The target was CodY, a GTP-sensing pleiotropic transcriptional regulator from Bacilli.

Target sequence: MAHLLEKTRKITSILKRSDEQLQEELPYNAITRQLADIIDCNACIVNSKGRLLGYFMRYKTNTDRVEQFFQTKIFPDDYIQGANMIYDTEANLTVDHDLSIFPVESRNDFPDGLTTIAPIHVSGIRLGSLIIWRNDKEFDDEDLILVEIASTVVGIQLLNFQREQY

Starting binder: MMTEEEEEEEREEAMEELEEEYEELKEAIQRKYQAAKDSGDDERKEKILQALKNALGIIYQLLKKLIQKGSITSSFVEFLFDQLRRLLQ

Modelled complex:
């Protein structure tokens, strides 16, 4: 037996929870947004320990797993371990690739999902990864130049901050 | 929507912004680097400024390439150099 008041409380609870999680600010959101807007993609920055440093979702890739990463601010250890082994930008990874940001369960929804991962490194130190992704359209040479510029800027900012917490 | 002449004017504006921003930041970095070197007590700042100095030349050449292709505007150049200038604070 469903009551109108009970259904109203459920809808309100869902909307309140969703709104709170969408308003979180991260220190590198601004550069992430600028990059994403120019390239027309989704973007995020993660450090070498898997902590999310910034993100911008220009369009939804709508999987519970990806959204969970952004809610918790922590990427899975196995994904980060793989990303940390990348020394040069790996462009246009398909959904079959282990480092695709599109998890296996999203292949039916985004079969043409493309992921590009660039290392953020300065002075021989790998500080994190810049990840961009979208459906269908490959990232071209101009996109990769923008990614290299952004990863260099972020790398220097991270080096200057030097473990902002320590 | 834009004529070829308007597009060329935008590229020229972005190049002028790039040259101005590049020269101003290069000079500011050199001043800060020399001050850190003369003091002798801030090797971390010296390293960061040296890394920025090395990267600035590369960033300049890449931005030139993007501007010539019409891929970025003077507003993006200004934004990026604002990000880089934060390292001098």
């Amino acid at each position: 037996m469903a009551h109108l008041l009970e259904k109203t409380r459920k809808i309100t609870s869902i909307l309140k929870r969703s709104d709170e999680q969408l308003q979180e600010e991260l220190p590198y959101n601004a550069i992430t947004r600028q990059l994403a807007d120019i390239i027309d993609c989704n973007a995020c920055i993660v450090n070498s320990k898997g902590r999310l440093l910034g993100y911008f979702m220009r369009y939804k890739t709508n999987t519970d797993r990806v959204e969970q990463f952004f809610q918790t601010k922590i990427f899975p250890d196995d994904y980060i371990q793989g990303a940390n082994m990348i020394y040069d930008t790996e462009a246009n990874l398909t959904v079959d690739h282990d480092l695709s940001i599109f998890p296996v369960e999203s292949r039916n929804d985004f079969p043409d999902g493309l992921t590009t991962i660039a290392p953020i490194h300065v002075s021989g130190i790998r500080l994190g990864s810049l990840i961009i992704w979208r459906n269908d359209k490959e990232f071209d040479d101009e996109d990769l130049i923008l990614v290299e510029i952004a990863s260099t800027v972020v790398g220097i900012q991270l080096l200057n901050f030097q473990r902002e917490q320590y | 929507m834009m004529t070829e002449e308007e597009e060329e004017e935008e590229r020229e504006e972005a190049m002028e912004e790039l040259e101005e921003e590049y020269e101003e930041l290069k000079e500011a970095i050199q001043r800060k680097y020399q001050a850190a070197k003369d003091s002798g007590d801030d090797e971390r700042k010296e390293k960061i400024l040296q890394a920025l100095k090395n990267a600035l030349g590369i960033i300049y050449q890449l931005l030139k390439k993007l501007i010539q292709k019409g891929s970025i505007t003077s507003s993006f150049v200004e934004f990026l150099f604002d990000q880089l200038r934060r390292l001098l604070q």

All structures and binding effects here were model predictions, and experiments might show something different.

I'd call the first step, L52Y, a predicted loser for binding relative to the starting design. L52, in the binder's helix 2, had only grazed target I156, and with tyrosine the model found no reliable pose. The larger, more polar ring may have fitted poorly there.

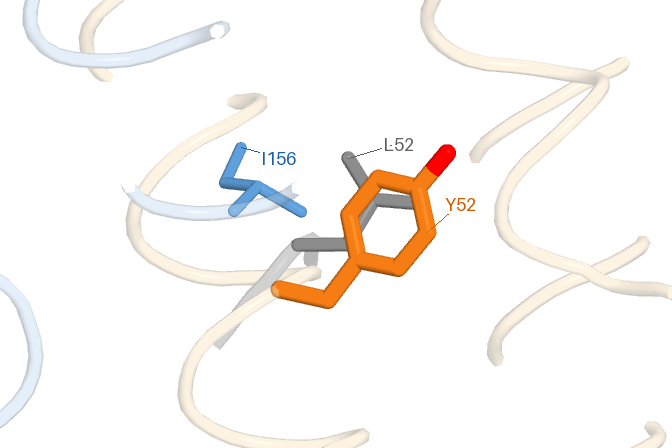
L52Y beside target I156, with the old side chain gray, the new one orange and target residues blue. Dashes in these pictures mark polar contacts in a single prediction; a bond that most other predictions lack is treated as absent in the text.

The A55L/Q83I variant was predicted to engage the target less strongly than the current lead, still the starting design. A55 in helix 2 had brushed target T152 and I156, while Q83 in helix 3 had hydrogen-bonded to target Q157. Isoleucine's side chain cannot make that bond, and leucine needs more room than alanine, but the pose was uncertain and neither could be singled out.

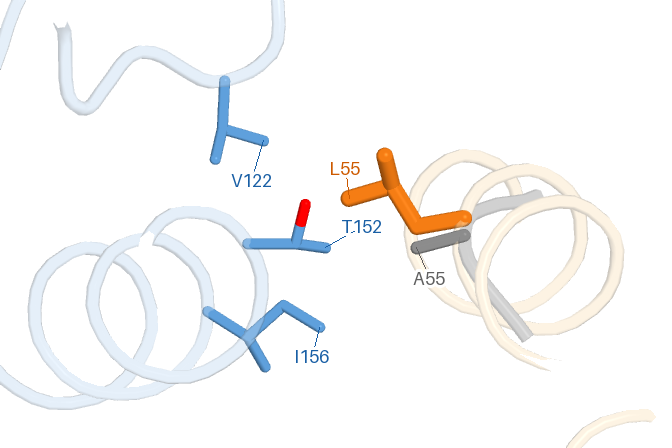
A55L with target V122, T152 and I156.

For Q83R/L87P, the predicted strength of binding shrank. L87 in helix 3 had rested against target I156, Q157 and N160, beside Q83's hydrogen bond. The variant could not be placed reliably. Proline could have disrupted the helix, or arginine could have been a poor partner for target Q157.

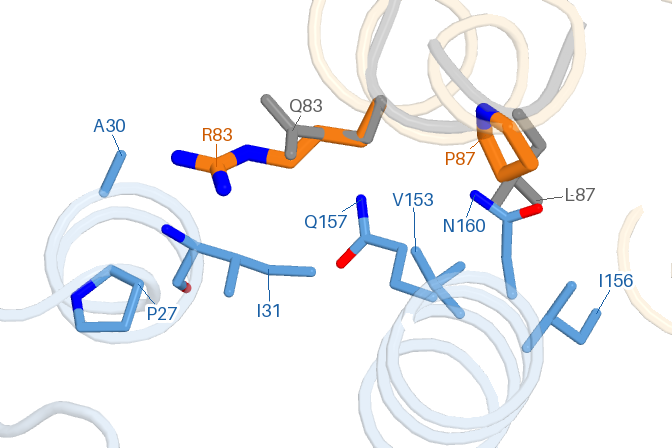
Q83R/L87P laid onto the earlier pose, near target I31, V153, I156, Q157 and N160.

Computed against the current lead, I58K came out positive for binding and was carried forward. Neither side chain at this helix 2 position touched the target consistently. The pose shifted, but no direct contact explained the gain.

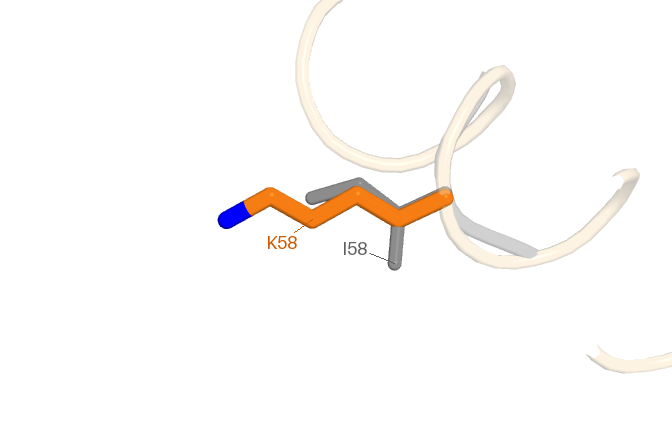
I58K with the old binder laid onto the new pose and no target residue close enough to draw.

I'd call L63T/L66R a heavy loser for predicted binding against the current lead, now I58K. In helix 2, L63 had lain against target I149, and L66 against target E142, I145 and L146. No dependable pose remained. Putting a small polar residue and a charged one on this largely hydrophobic patch probably spoiled the packing, though their effects were not separated.

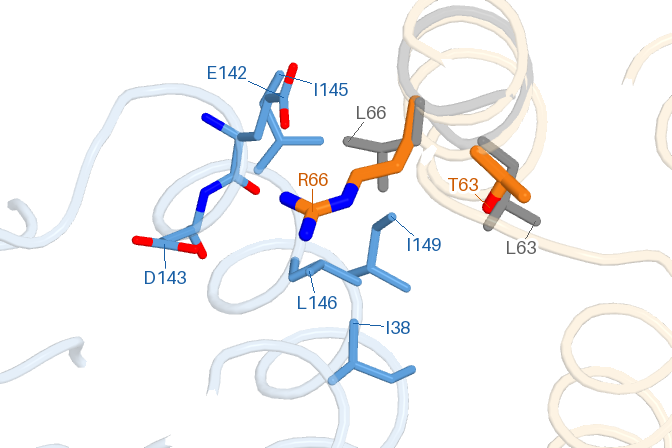
L63T/L66R laid onto the earlier pose, with target E142, I145, L146 and I149.

The M1I/L63F variant was modelled as engaging the target far less strongly than the current lead. The binder's terminal M1 had skimmed target L5, whereas isoleucine made no lasting contact. F63 still met target I149, but the pose moved, bringing binder L52 and A55 onto target I156 and binder K58 onto target E148. Extra contacts did not mean a better prediction. Position 63 may have needed leucine's particular shape, although neither replacement was tested alone.

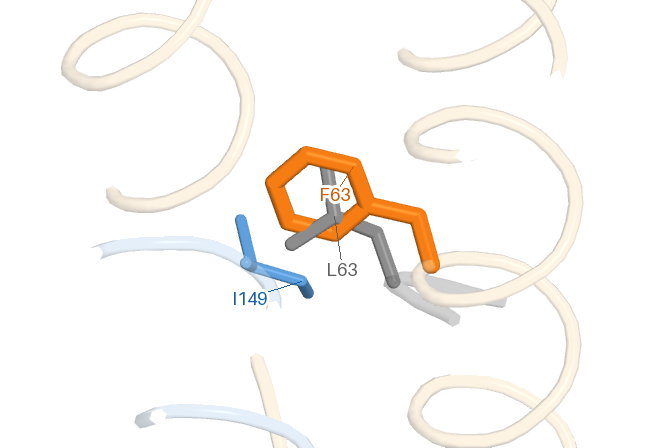
L63F beside target I149.

For L66D/L84Y, predicted binding strength fell sharply, and the model could not settle on a pose. Aspartate replaced the leucine covering target I145 and L146 and would have put a negative charge near target E142. Tyrosine added bulk where L84, in helix 3, had met target V153. Either could have been responsible, but both charges had now fared badly at 66, consistent with a need for hydrophobic packing.

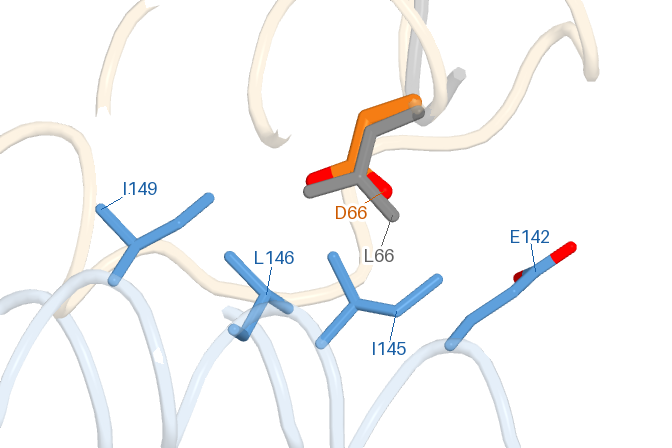
L66D laid onto the earlier pose, with target E142, I145, L146 and I149.

Computed against the current lead, L80Q was strongly negative for binding. L80 in helix 3 had sat against target I149, and the glutamine variant had no trustworthy pose. This single substitution implicated position 80 directly, probably because a polar amide is costly to bury against a hydrophobic side chain.

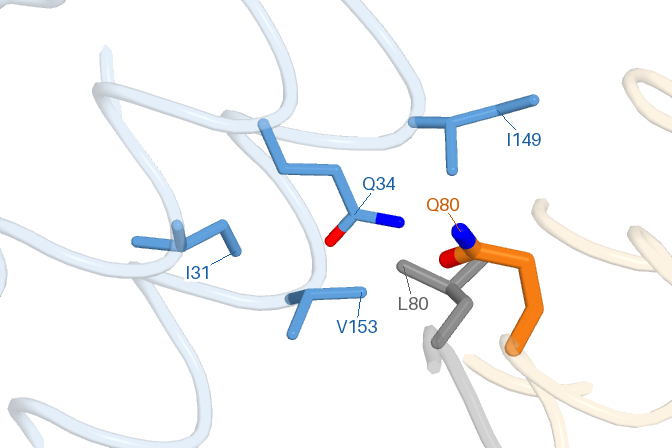
L80Q with target I31, Q34, I149 and V153.

I'd call L62A/G70N a predicted winner for binding, and both substitutions joined I58K in the current lead. L62 in helix 2 had touched target I145, E148 and I149, while alanine kept only I149. Binder I59 also lost its contact with target T152, and loop position 70 had no persistent contact before or after. The smaller side chain might have let the helix settle, or asparagine might have suited the loop, but the contacts did not explain the gain.

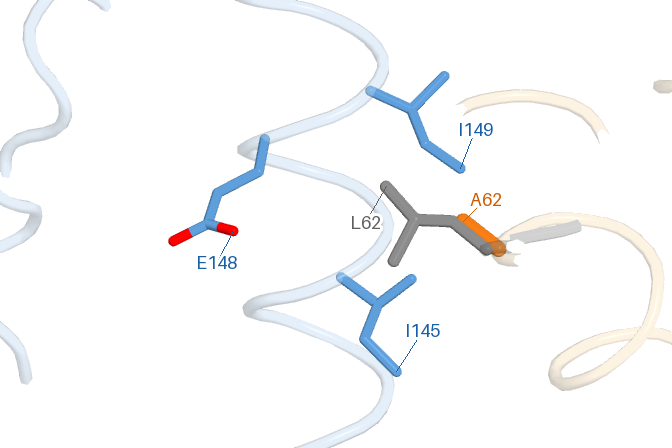
L62A with target I145, E148 and I149.

The S71A variant was predicted to engage the target less strongly than the current lead. Both residues at this loop position only grazed target I38 and E142, so the contacts gave no clear reason. Serine had hydrogen-bonded to target E142 in the starting design, and its hydroxyl may still have helped near that acid or within the loop.

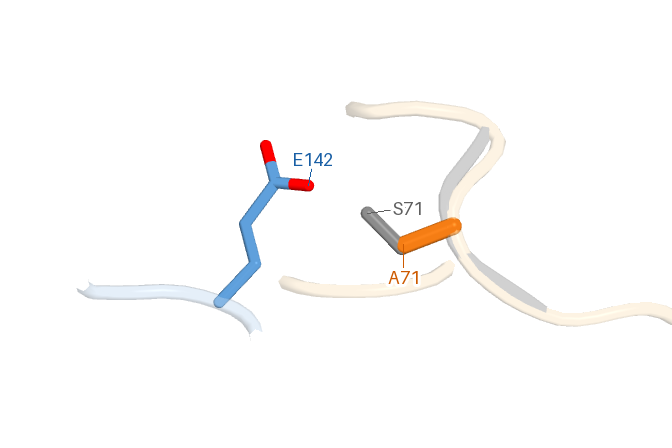
S71A beside target E142.

For S74A, the predicted strength of binding grew, making I58K/L62A/G70N/S74A the current lead. Neither residue made a sustained target contact. Alanine favors helices more than serine does, so it may have steadied the binder's helix 3.

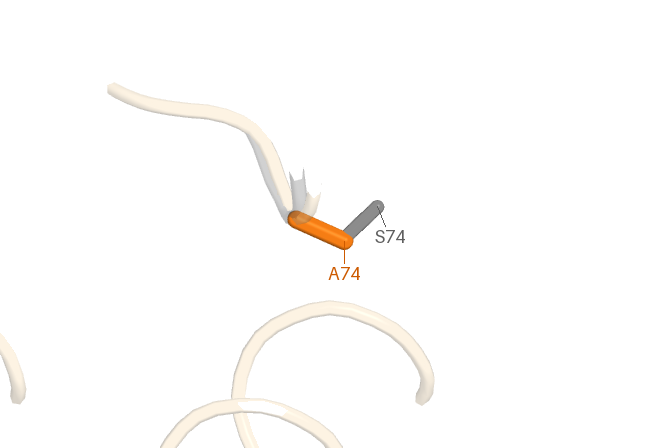
S74A with the old binder laid onto the new pose and no target residue within drawing range.

Computed against the current lead, K65I was negative for binding. K65 in helix 2 had made no regular contact in this design, and isoleucine gained just a light touch on target I145. Meanwhile, binder K69 lost its salt bridge to target E142, which plausibly outweighed that small hydrophobic gain.

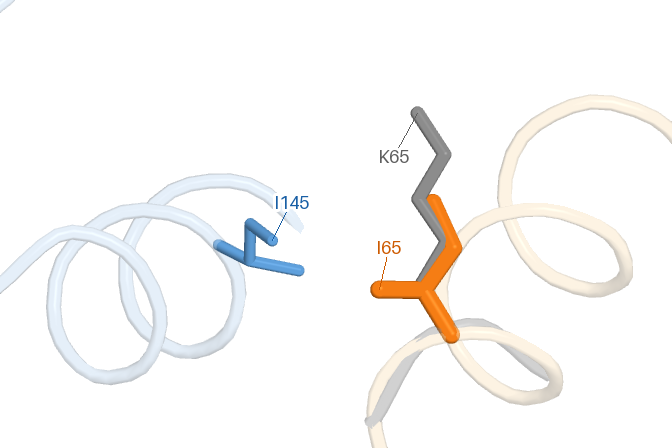
K65I beside target I145.

I'd call I48R/L87Q a loser for predicted binding. I48 in helix 2 had lain against target L159 and N160, but arginine leaned on target R163, bringing like charges together. Q87 kept the contacts with target I156 and Q157 and hydrogen-bonded to N160. As the pose shifted, binder A55 and I59 reached target I156 and T152, respectively. However, the K69 salt bridge was lost, as was the packing of binder I72 on target I38 and binder L80 on target I149.

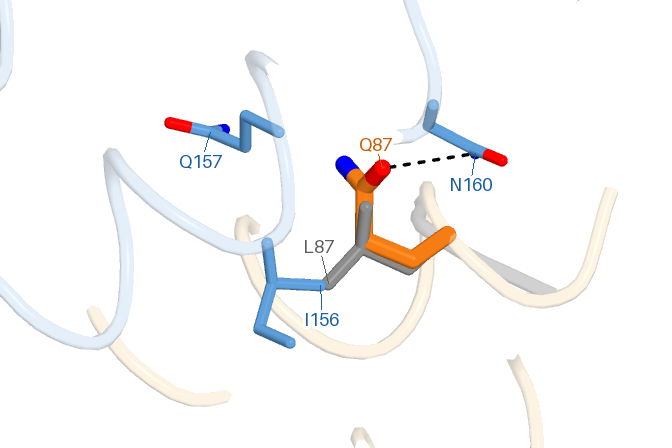
L87Q with target I156, Q157 and N160.

The variant with I48R alone was predicted to engage the target far less strongly than the current lead. In a shifted pose, arginine hydrogen-bonded to target N160 and formed a salt bridge with target E164, while pressing against the like-charged R163. Those new bonds apparently could not make up for losing isoleucine's hydrophobic contact with target L159.

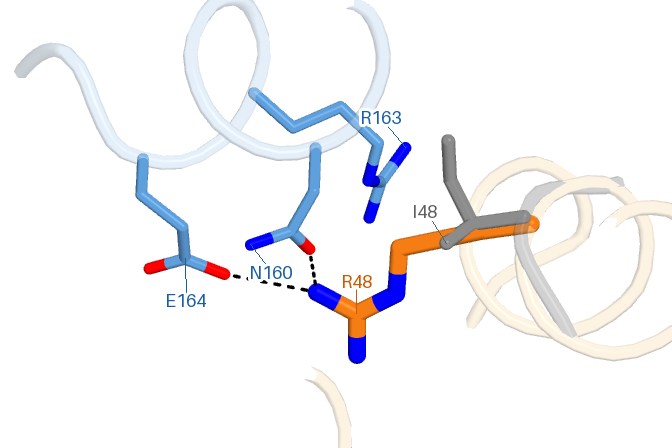
I48R with the old binder laid onto the new pose, near target N160, R163 and E164.

For I48R/R86A, the expected strength of binding declined against the current lead. Position 86 in helix 3 had no stable target contact with either residue, and R48 rested only on target N160. Binder L52, A55 and I59 gained packing around target T152 and I156, but the K69 salt bridge disappeared, along with binder R44's contact with target R163 and binder I72's with target I38. R86A seemed to soften the cost of I48R, for unclear reasons. Every R48 variant had lost target L159, making that a better common explanation than charge repulsion.

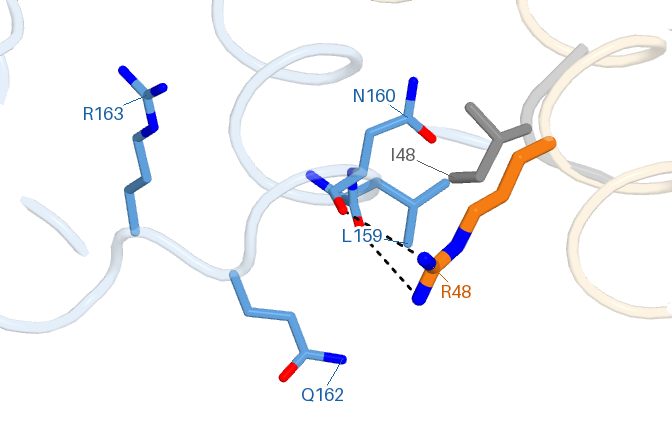
I48R with target L159, N160, Q162 and R163.

Computed against the current lead, L87Q alone was strongly negative for binding. Glutamine again touched target I156 and Q157 and hydrogen-bonded to N160. Binder I48, A55 and I59 gained contacts, but the K69 salt bridge broke, binder I72 left target I38, and binder F76 left target Q34. Leucine's nonpolar surface probably seated helix 3 better. Since I48R and L87Q each fared worse alone than together, their predicted costs were not additive.

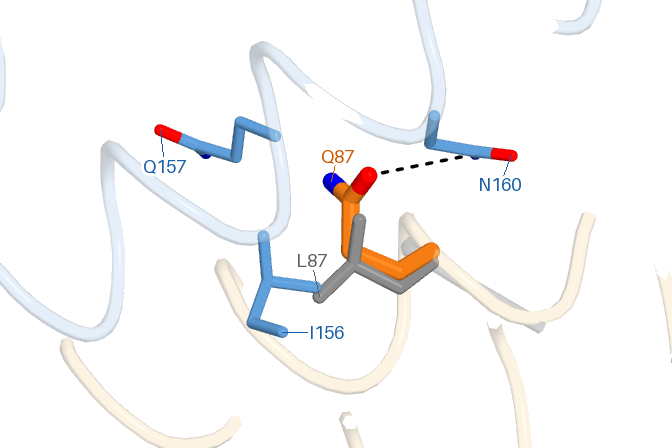
L87Q against target I156, Q157 and N160.

The best design overall was I58K/L62A/G70N/S74A, with a confidently modelled interface and far better predicted binding than the start.

Final binder: MMTEEEEEEEREEAMEELEEEYEELKEAIQRKYQAAKDSGDDERKEKILQALKNALGKIYQALKKLIQKNSITASFVEFLFDQLRRLLQ

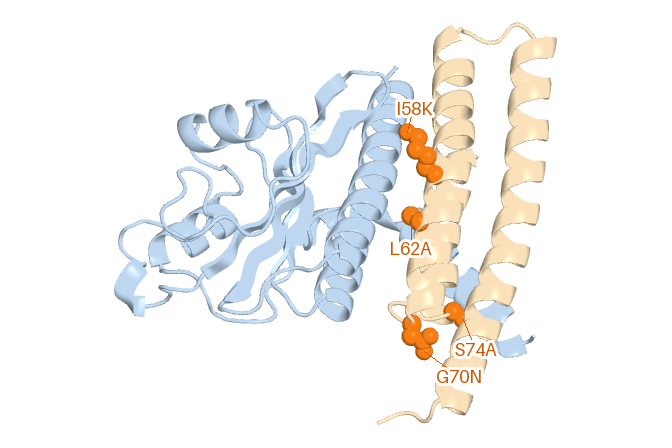
The whole final complex, with the target pale blue, the binder pale orange and side chains changed from the start as orange spheres.

The predictions favored hydrophobic side chains along the target helix running from E142 to R163. Single substitutions gave the clearest support to binder I48 against target L159, binder L80 against target I149 and V153, and binder L87 against target I156. Paired substitutions suggested keeping the binder's leucines at 63, 66 and 84, over target I145, L146, I149 and V153, while alanine sufficed at 62. Binder I72, F76 and F79 covered the neighboring target surface from A30 to I38, but were never varied.

The favored polar contacts were binder K69's salt bridge to target E142 and binder Q83's hydrogen bond to target Q157, with serine preferred to alanine at 71. The predictions argued against polar or charged replacements at the hydrophobic anchors, even ones that formed new bonds, and more tentatively against aromatic bulk at 52, 63 and 84 or proline in helix 3. None of the improving steps gave a substituted residue a new target contact, so the favored approach was to preserve the anchors and adjust the positions around them.